# Side-chain replacements in a nanobody against a helix-turn-helix protein

The target is a helix-turn-helix protein from Sphingobacteriaceae, or possibly one domain of it: MTNATGLKIKAIAANIRNKREKKNYTQEYLAYKLSISQNAYSKIELGYTKITLERLFQIAEILEVDAVSLINSD

The starting binder is a nanobody (VHH) of 120 residues: QVQLQESGGGLVQAGGSLRLSCAASGSISSISAMGWYRQAPGKQRELVAAIVGDRIWDYANSVKGRFTISRDNAANTVYLQMNSLKPEDTAVYYCNVINQIRPTHFDNYWGQGTQVTVSS

Backbone model:
């Protein structure tokens, strides 16, 4: 087991949450835009679910941010 | 439309190496991400490695330390160097490319797949 992969997933999840909160969007809104349940979306923000490249870019599109900003701390 | 040309697969003995290539061509705006997925018989397709922008996004736990992803931006090509191959790495490997048309719009492309078979 590598904690590095788990930490990276959680860092991405935290970035998504922070950008969503800055936009004052709810998790329910993001789930709606992604056509998934709020529970499934919540797992993404908790770092329990590894997302695909397509999902990463879909989230970036909804949040109106560069996908690169979601994958790093800067 | 974007076309993907995959190459480099084949049959190799355990412990050996292969280098996969995937070149994107056609109506390219900005290749914002490139990566490799694989699907073994009876399993779901899984991410192997990906680059978003110029940064490595992820490696599957099972390939860390053995596989290296890189891209050549001038050639719009992504590579996967696979070292210390194991029979468990046997799968069809698919190239995945994100072509970003605008900041808020992208297209998602998949290659046709290339077989990698690792014999014991």
């Amino acid at each position: 087991m590598t904690n590095a992969t788990g930490l990276k997933i959680k860092a991405i999840a935290a970035n998504i949450r922070n950008k969503r909160e800055k936009k004052n969007y709810t998790q329910e809104y993001l789930a709606y835009k992604l056509s998934i349940s709020q529970n499934a979306y919540s797992k993404i923000e908790l770092g329990y679910t590894k997302i695909t490249l397509e999902r990463l870019f879909q989230i970036a599109e909804i949040l109106e941010v560069d996908a690169v900003s979601l994958i790093n701390s800067d | 439309q974007v076309q993907l040309q995959e190459s480099g697969g084949g049959l190799v003995q355990a412990g050996g190496s292969l280098r996969l290539s995937c070149a994107a061509s056609g109506s390219i705006s900005s290749i914002s991400a490139m990566g490799w997925y694989r699907q073994a018989p009876g399993k779901q397709r899984e991410l192997v490695a990906a680059i978003v922008g110029d940064r490595i996004w992820d490696y599957a736990n099972s390939v860390k330390g053995r596989f290296t992803i890189s891209r050549d931006n001038a050639a719009n090509t992504v590579y996967l160097q696979m070292n210390s191959l194991k029979p468990e790495d046997t799968a069809v490997y698919y190239c995945n490319v994100i072509n970003q048309i605008r900041p808020t719009h992208f297209d998602n492309y998949w290659g046709q797949g290339t077989q990698v078979t690792v014999s014991s």

The site is a largely helical surface where the target's hydrophobic Leu53, Leu56, Phe57 and Ile71 lie near its charged Lys50 and Glu54. The binder meets the hydrophobic residues with Ser32 and Ala33 of CDR1, Ala50, Val52 and Trp57 of CDR2, and Ile98 and Phe106 of CDR3. Numbering runs sequentially along each chain and follows no antibody scheme.

All structures and outcomes here are computed, with effects on binding inferred from modelled complexes rather than measured. Each trial alters the template, the best design so far, and is compared with it.

## Trial 1: V52E and G53S

Together, V52E and G53S are predicted to be strongly deleterious. Binder Val52 rests against target Leu56, Phe57 and Ile71, while Gly53 grazes target Val68. The variant cannot be placed reliably, plausibly because burying a carboxylate among hydrophobic groups is costly. The starting design remains the template.

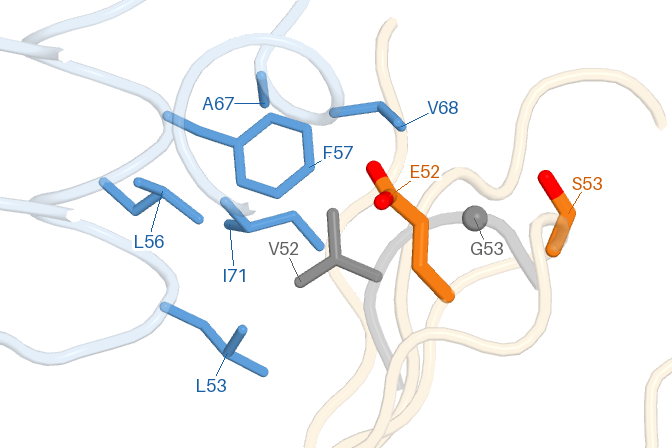
V52E and G53S are overlaid on the template's pose near target Phe57, Val68 and Ile71, with old side chains gray, new ones orange and target residues blue. Throughout, dashed lines are the polar contacts of just the one model drawn; the description keeps to bonds found in a majority of the models.

## Trial 2: G53D and R55F

G53D with R55F is expected to reduce affinity greatly, and neither is kept. Binder Gly53 and Arg55 skirt target Val68, with the arginine also near target Ile71 and Asn72. No dependable binding mode emerges. Such light contacts explain little, though CDR2 may need the small size or flexibility of glycine.

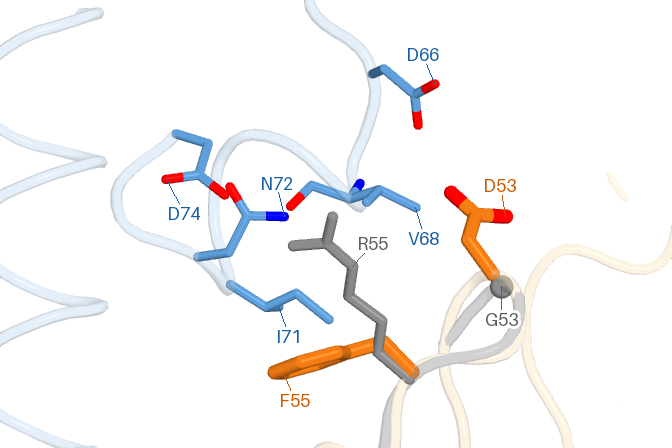
G53D and R55F are superimposed on the template's pose beside target Val68, Ile71 and Asn72.

## Trial 3: D58Y and I98W

The pair D58Y and I98W is predicted to be neutral. Binder position 58 gives up its salt bridge to target Lys50, while Trp98 extends the old contact with target Phe57 to Leu53 and Glu54. The binder shifts, trading other contacts as well. Gains may offset losses, and the template is unchanged.

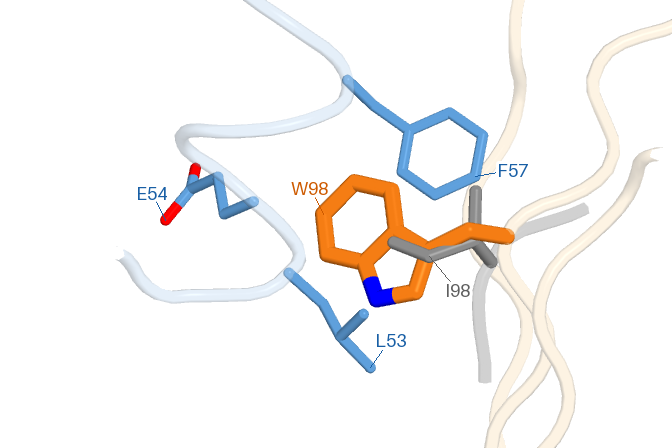
I98W is shown with target Leu53, Glu54 and Phe57.

## Trial 4: A50R and G53D

With A50R and G53D, the nanobody is far less likely to bind, by the model, so the template stands. Binder Ala50 sits against target Leu53, where a long, charged arginine probably fits poorly. The variant has no credible placement, but G53D, shared with trial 2, could equally be responsible.

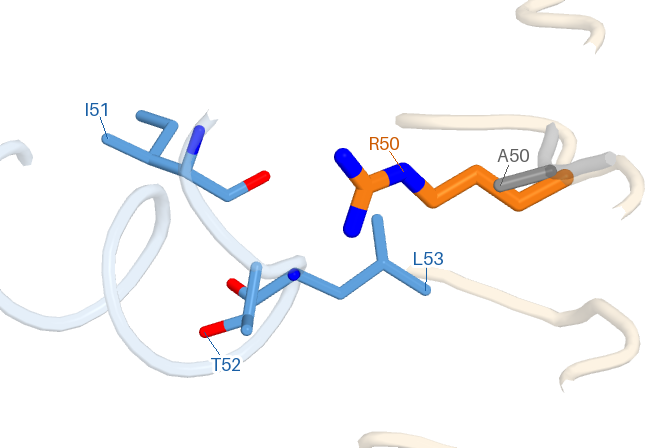
A50R is overlaid on the template's pose near target Ile51, Thr52 and Leu53.

## Trial 5: V52I and H105R

V52I and H105R are jointly predicted to be beneficial, and the variant becomes the template. Binder Ile52, one carbon larger than valine and still hydrophobic, keeps target Phe57 and Ile71 and exchanges Leu56 for Val68. Binder position 105 only brushes target Glu61, before and after.

Elsewhere, binder Ile31 gains target Asp66 and Val68, and binder Gln100 gains target Phe57, while the binder's Ser32, Tyr37 and Ala50 lose contacts. The packing suggests a role for Ile52, but neither replacement is tested alone.

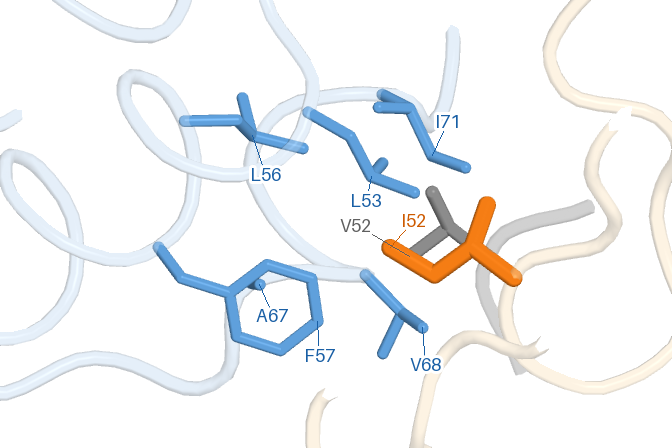
V52I is shown among target Leu56, Phe57, Val68 and Ile71.

## Trial 6: R55M and D58T

Predicted affinity is lower with R55M and D58T, which are set aside. Binder Arg55 loses its hydrogen bond to target Asn72, and binder Asp58 its salt bridge to target Lys50. The nanobody adopts a different orientation in which the new side chains scarcely reach the target, suggesting that the polar links help position CDR2.

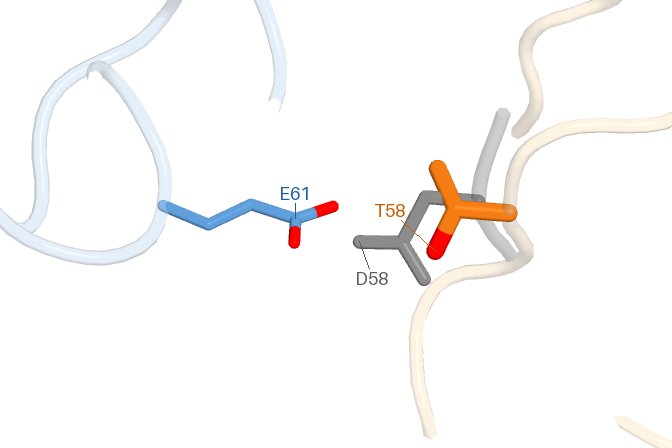
D58T is shown near target Glu61, with the template overlaid on the new pose.

## Trial 7: P103A and F106Q

P103A with F106Q leaves predicted affinity about the same, and the template is retained. Binder Ala103 lies against target Glu64 and Val65, as proline does. Binder Gln106 keeps target Phe57 and Glu61, loses Gln58 and adds a hydrogen bond to the Phe57 backbone. That bond may help compensate for one lost between binder Asn108 and target Glu54.

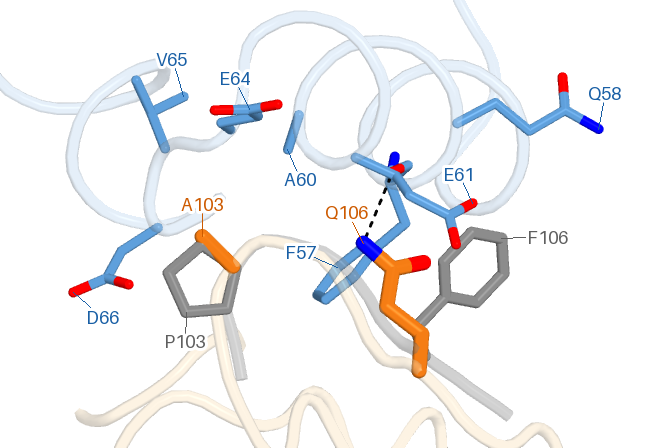
P103A and F106Q are shown beside target Phe57, Gln58, Glu61, Glu64 and Val65.

## Trial 8: I52Y and D58Y

I52Y and D58Y are expected to hurt severely and are dropped. The template holds target Phe57, Val68 and Ile71 through Ile52, and target Lys50 through Asp58, whereas the variant yields no trustworthy complex. Since D58Y is part of a neutral pair in trial 3, the bulky ring at 52 is the likelier cause.

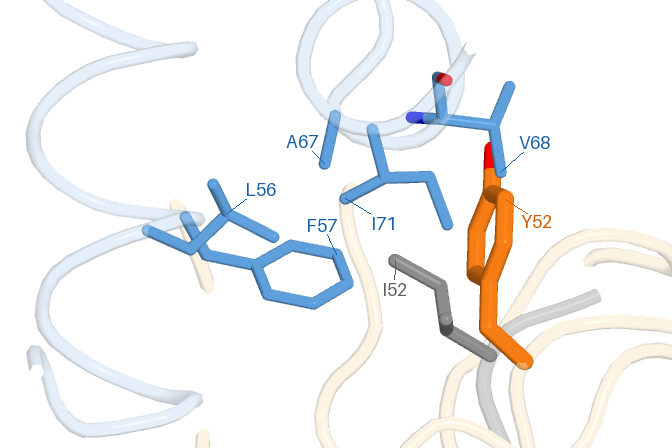
I52Y is superimposed on the template's pose among target Phe57, Val68 and Ile71.

## Trial 9: I56Y and R105H

Combining I56Y with the reversion R105H gives much lower predicted affinity. Binder position 56, formerly marginal, now meets target Leu7 and Ile71 and hydrogen-bonds to Asn72, while binder His105 bonds to target Glu61. However, the nanobody shifts, its Ile31 leaving target Asp66 and Val68 and its Arg55 losing the bond to Asn72. The new contacts may displace more useful ones, and the template stays.

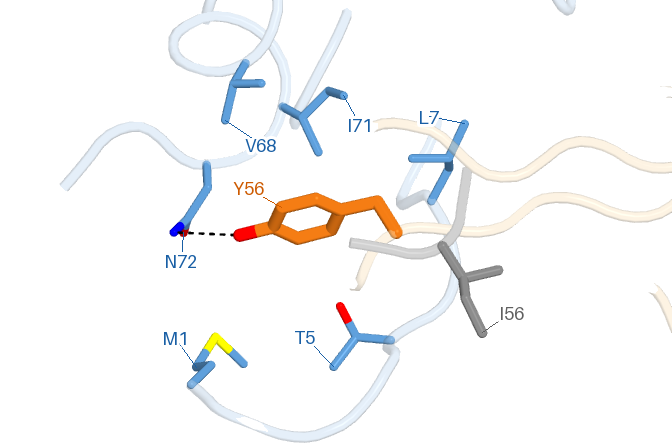
I56Y is shown with target Leu7, Ile71 and Asn72.

## Trial 10: Y59S and P103I

Y59S and P103I are predicted to be highly deleterious and are not carried forward. Binder position 59, previously without a stable partner, gains a backbone hydrogen bond to target Thr5. Binder Ile103 reaches target Asp66 as well as Glu64 and Val65. The cost probably lies nearby: binder Asp58 loses its salt bridge, and binder Gln100 loses both its bond to the target Val65 backbone and its packing with Asp66.

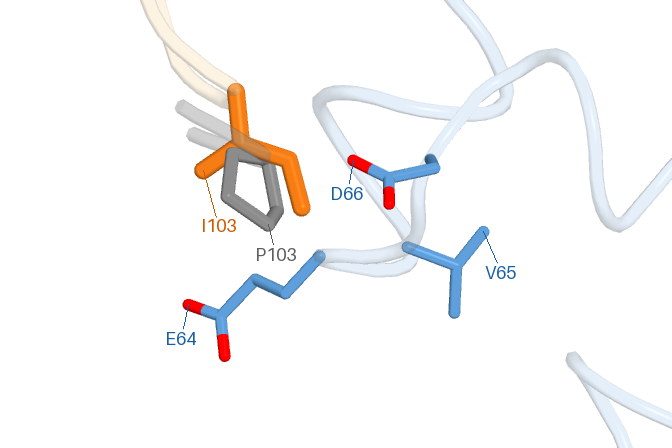
P103I is shown against target Glu64, Val65 and Asp66.

## Trial 11: I31S and F106Y

I31S with F106Y is expected to enhance affinity, and both enter the template. Binder Tyr106 preserves the ring's packing with target Phe57, Gln58 and Glu61, and adds packing and a hydrogen bond with target Glu54. Binder Ser31 only skims target Asp66 and Val68, where isoleucine lies closer. A hydroxyl suits a neighboring carboxylate, so tyrosine is a plausible source of the gain, although serine may contribute.

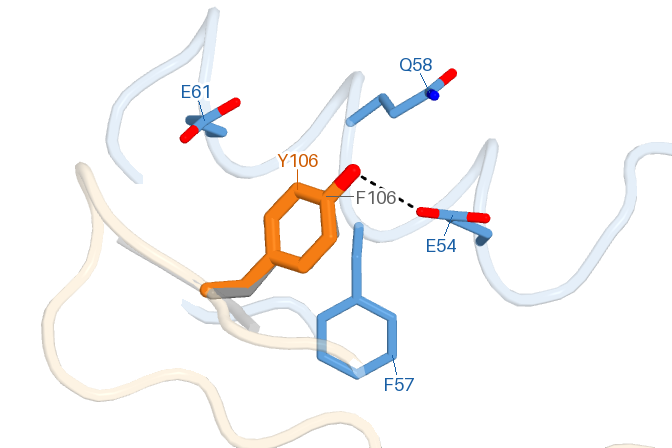
F106Y is shown with target Glu54, Phe57, Gln58 and Glu61.

## Trial 12: R55Q and W57Y

Predicted affinity is far lower with R55Q and W57Y, so the template holds. Binder Trp57 spans target Ile12, Ile51, Leu53, Leu56 and Ile71. The smaller tyrosine loses packing with Ile51 and Leu56, though it hydrogen-bonds to the Ile51 backbone. Binder position 55 likewise trades packing with target Ile71 for a bond to Asn72. Polar links appear to be poor substitutes for this hydrophobic coverage.

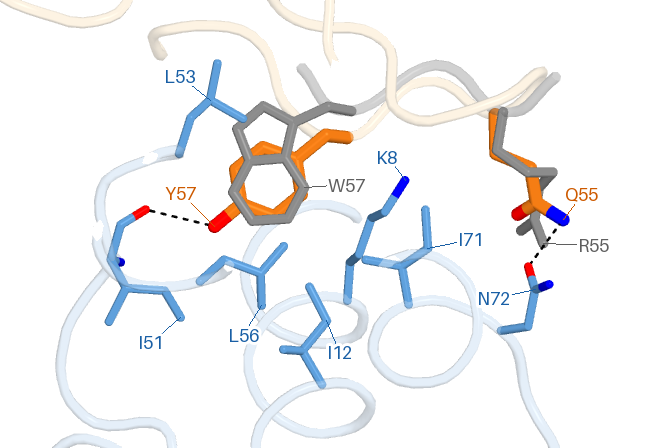
W57Y and R55Q are shown near target Ile12, Ile51, Leu56, Ile71 and Asn72.

## Trial 13: I52Y and P103H

By the model, I52Y and P103H make binding much less likely, and both are discarded. Binder Tyr52 meets target Leu53, Phe57 and Ile71 just as isoleucine now does, so its partners do not explain the result. Binder position 103 moves from target Glu64 and Val65 to Asp66, and binder Gln100 loses its hold on target Phe57, Val65 and Asp66. As in trial 10, a larger residue at 103 may unsettle CDR3.

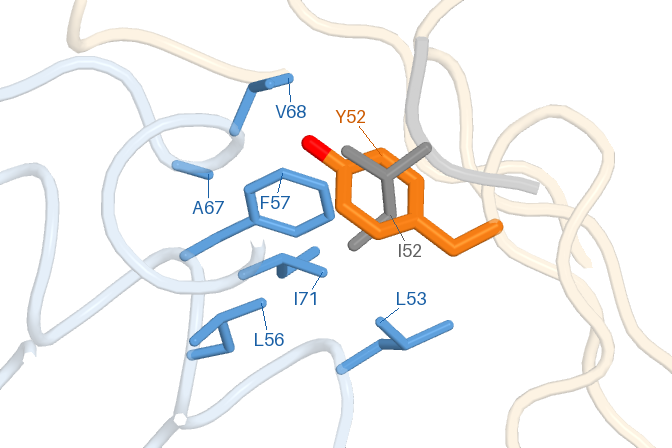
I52Y is shown among target Leu53, Phe57 and Ile71.

## Trial 14: A33S and Y106D

A33S and Y106D are expected to reduce affinity sharply, leaving the template in place. No convincing complex is obtained. Serine adds polarity where binder Ala33 meets target Leu53 and Phe57. Aspartate removes the ring of binder Tyr106 and would bring a negative charge near target Glu54 and Glu61. Either mismatch could matter.

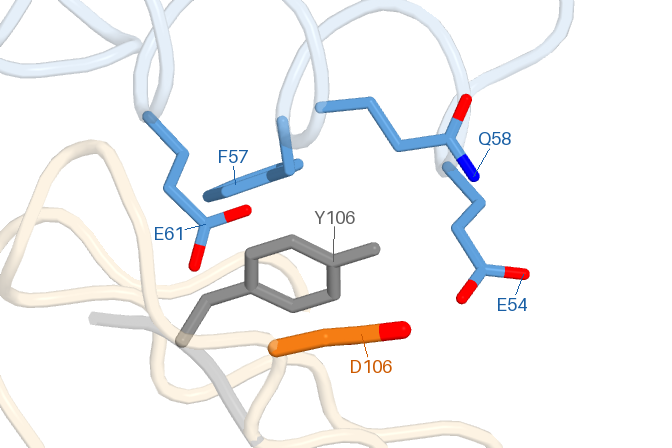
Y106D is overlaid on the template's pose beside target Glu54, Phe57 and Glu61.

## Trial 15: D58Y and N108K

D58Y with N108K is predicted to be deleterious and is not adopted. In this template, binder Asp58 pairs with target Lys50, lies against Asn3 and Ala4, and bonds to the Ala4 backbone. Tyrosine exchanges all this for contact with target Thr2. Binder Lys108 turns a hydrogen bond with target Glu54 into a salt bridge, and binder Ser31 gains bonds to the target backbone, apparently without repaying the loss.

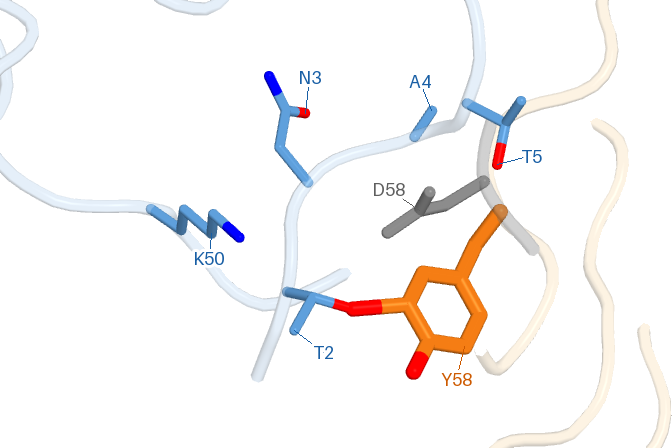
D58Y is shown with target Thr2, Asn3, Ala4 and Lys50.

## Trial 16: I52W and G53M

I52W and G53M are expected to hurt greatly, and neither is retained. Binder Trp52 adds target Leu56, Ala67 and Val68 to isoleucine's partners, and binder Met53 settles against Val68. Yet the nanobody moves, separating its Ala33, Arg55 and Trp57 from their packing with target Leu53, Ile71 and Ile51, respectively. Extra bulk seems to gain local contact at its neighbors' expense.

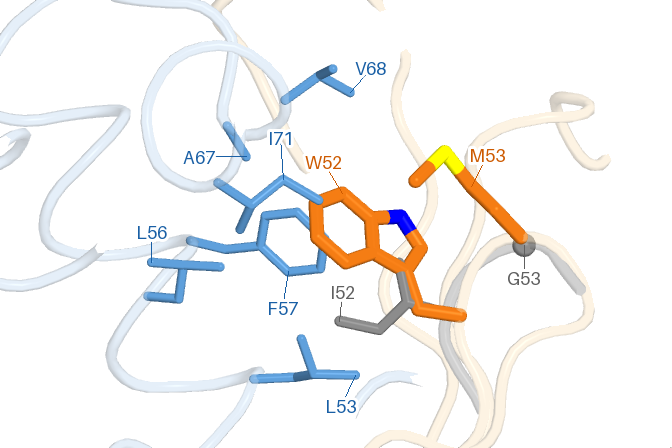
I52W and G53M are shown near target Leu56, Phe57, Ala67 and Val68, with the template overlaid on the new pose.

## Trial 17: W57T and N108T

With W57T and N108T, predicted affinity is lower, and the template is kept. Binder Thr108 preserves the hydrogen bond to target Glu54, but binder Thr57 gives up tryptophan's hydrophobic partners and merely grazes target Leu7. The nanobody shifts, and its Ala33, Ile52 and Arg55 each lose packing. Removal of the large ring is the more probable cause.

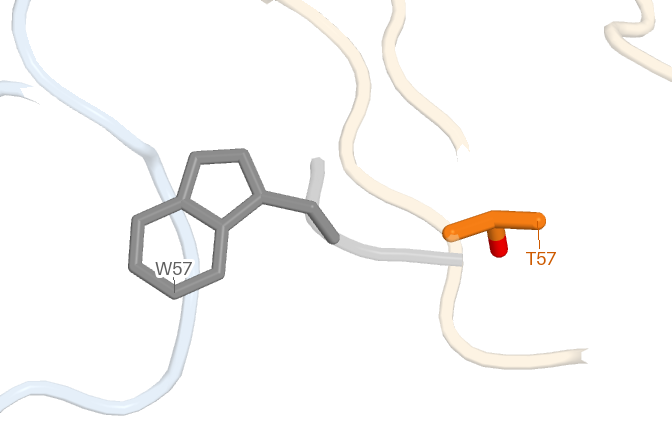
W57T is shown with the template overlaid on the new pose and no target residue near enough to draw.

## Trial 18: I56F and N108K

I56F together with N108K is expected to reduce affinity, so the template is unchanged. Binder position 56 goes from brushing target Thr5 and Leu7 to resting on Ala4, and binder Lys108 again forms a salt bridge with target Glu54. These contacts do not account for the decline. Both pairs containing N108K fare worse, but neither isolates it.

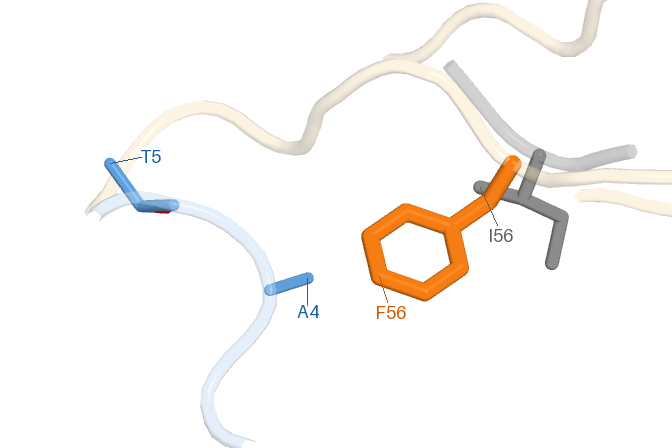
I56F is shown beside target Ala4 and Thr5.

## Trial 19: W57I and D58V

W57I and D58V are predicted to be deleterious and are left out. Binder Ile57 has no lasting contact with the target, and binder Val58 meets target Leu7 in place of aspartate's polar partners. The binder's Ala33, Ile52 and Arg55 lose the same packing as in trial 17, suggesting that position 57 needs reach as well as hydrophobicity.

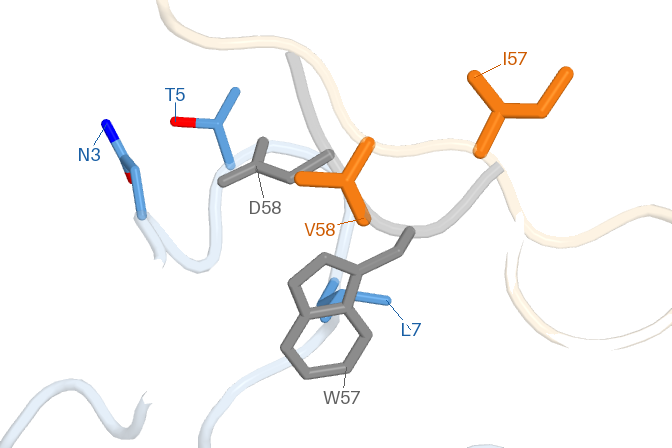
W57I and D58V are shown near target Asn3, Thr5 and Leu7, with the template overlaid on the new pose.

## The design with I31S, V52I, H105R and F106Y

The best design is the template from trial 11, which also carries the replacements from trial 5. By the model it is far more likely to bind than the starting nanobody, although its interface is predicted with only moderate confidence.

Its sequence is: QVQLQESGGGLVQAGGSLRLSCAASGSISSSSAMGWYRQAPGKQRELVAAIIGDRIWDYANSVKGRFTISRDNAANTVYLQMNSLKPEDTAVYYCNVINQIRPTRYDNYWGQGTQVTVSS

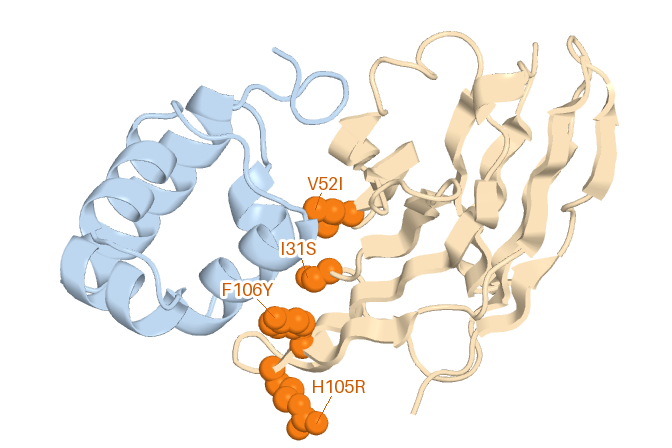
The whole complex is shown with the target pale blue, the binder pale orange and the side chains of I31S, V52I, H105R and F106Y as orange spheres.

## What this target wants from a binder

Because replacements come in pairs, preferences at single positions remain inferences. The predictions favor closely fitted hydrophobic cover for target Leu53, Phe57 and Ile71. In the binder, this means a small alanine at 33, a medium branched residue such as isoleucine at 52, the broad ring of tryptophan at 57 and a nonpolar residue at 98.

Around this core, they favor polar partners: binder Asp58 for target Lys50 and the Ala4 backbone, binder Gln100 for the backbone of target Val65 and Ala67, and binder Tyr106 and Asn108 for target Glu54. They also favor keeping binder Gly53 and Arg55, with a compact proline or alanine at 103.

The predictions disfavor binders with charge or aromatic bulk at 52, aromatic rings at 56, smaller residues at 57, larger ones at 103, an acid at 106 or lysine at 108. An added contact is not reliably expected to help, especially when it displaces those already holding CDR2 and CDR3 against the target.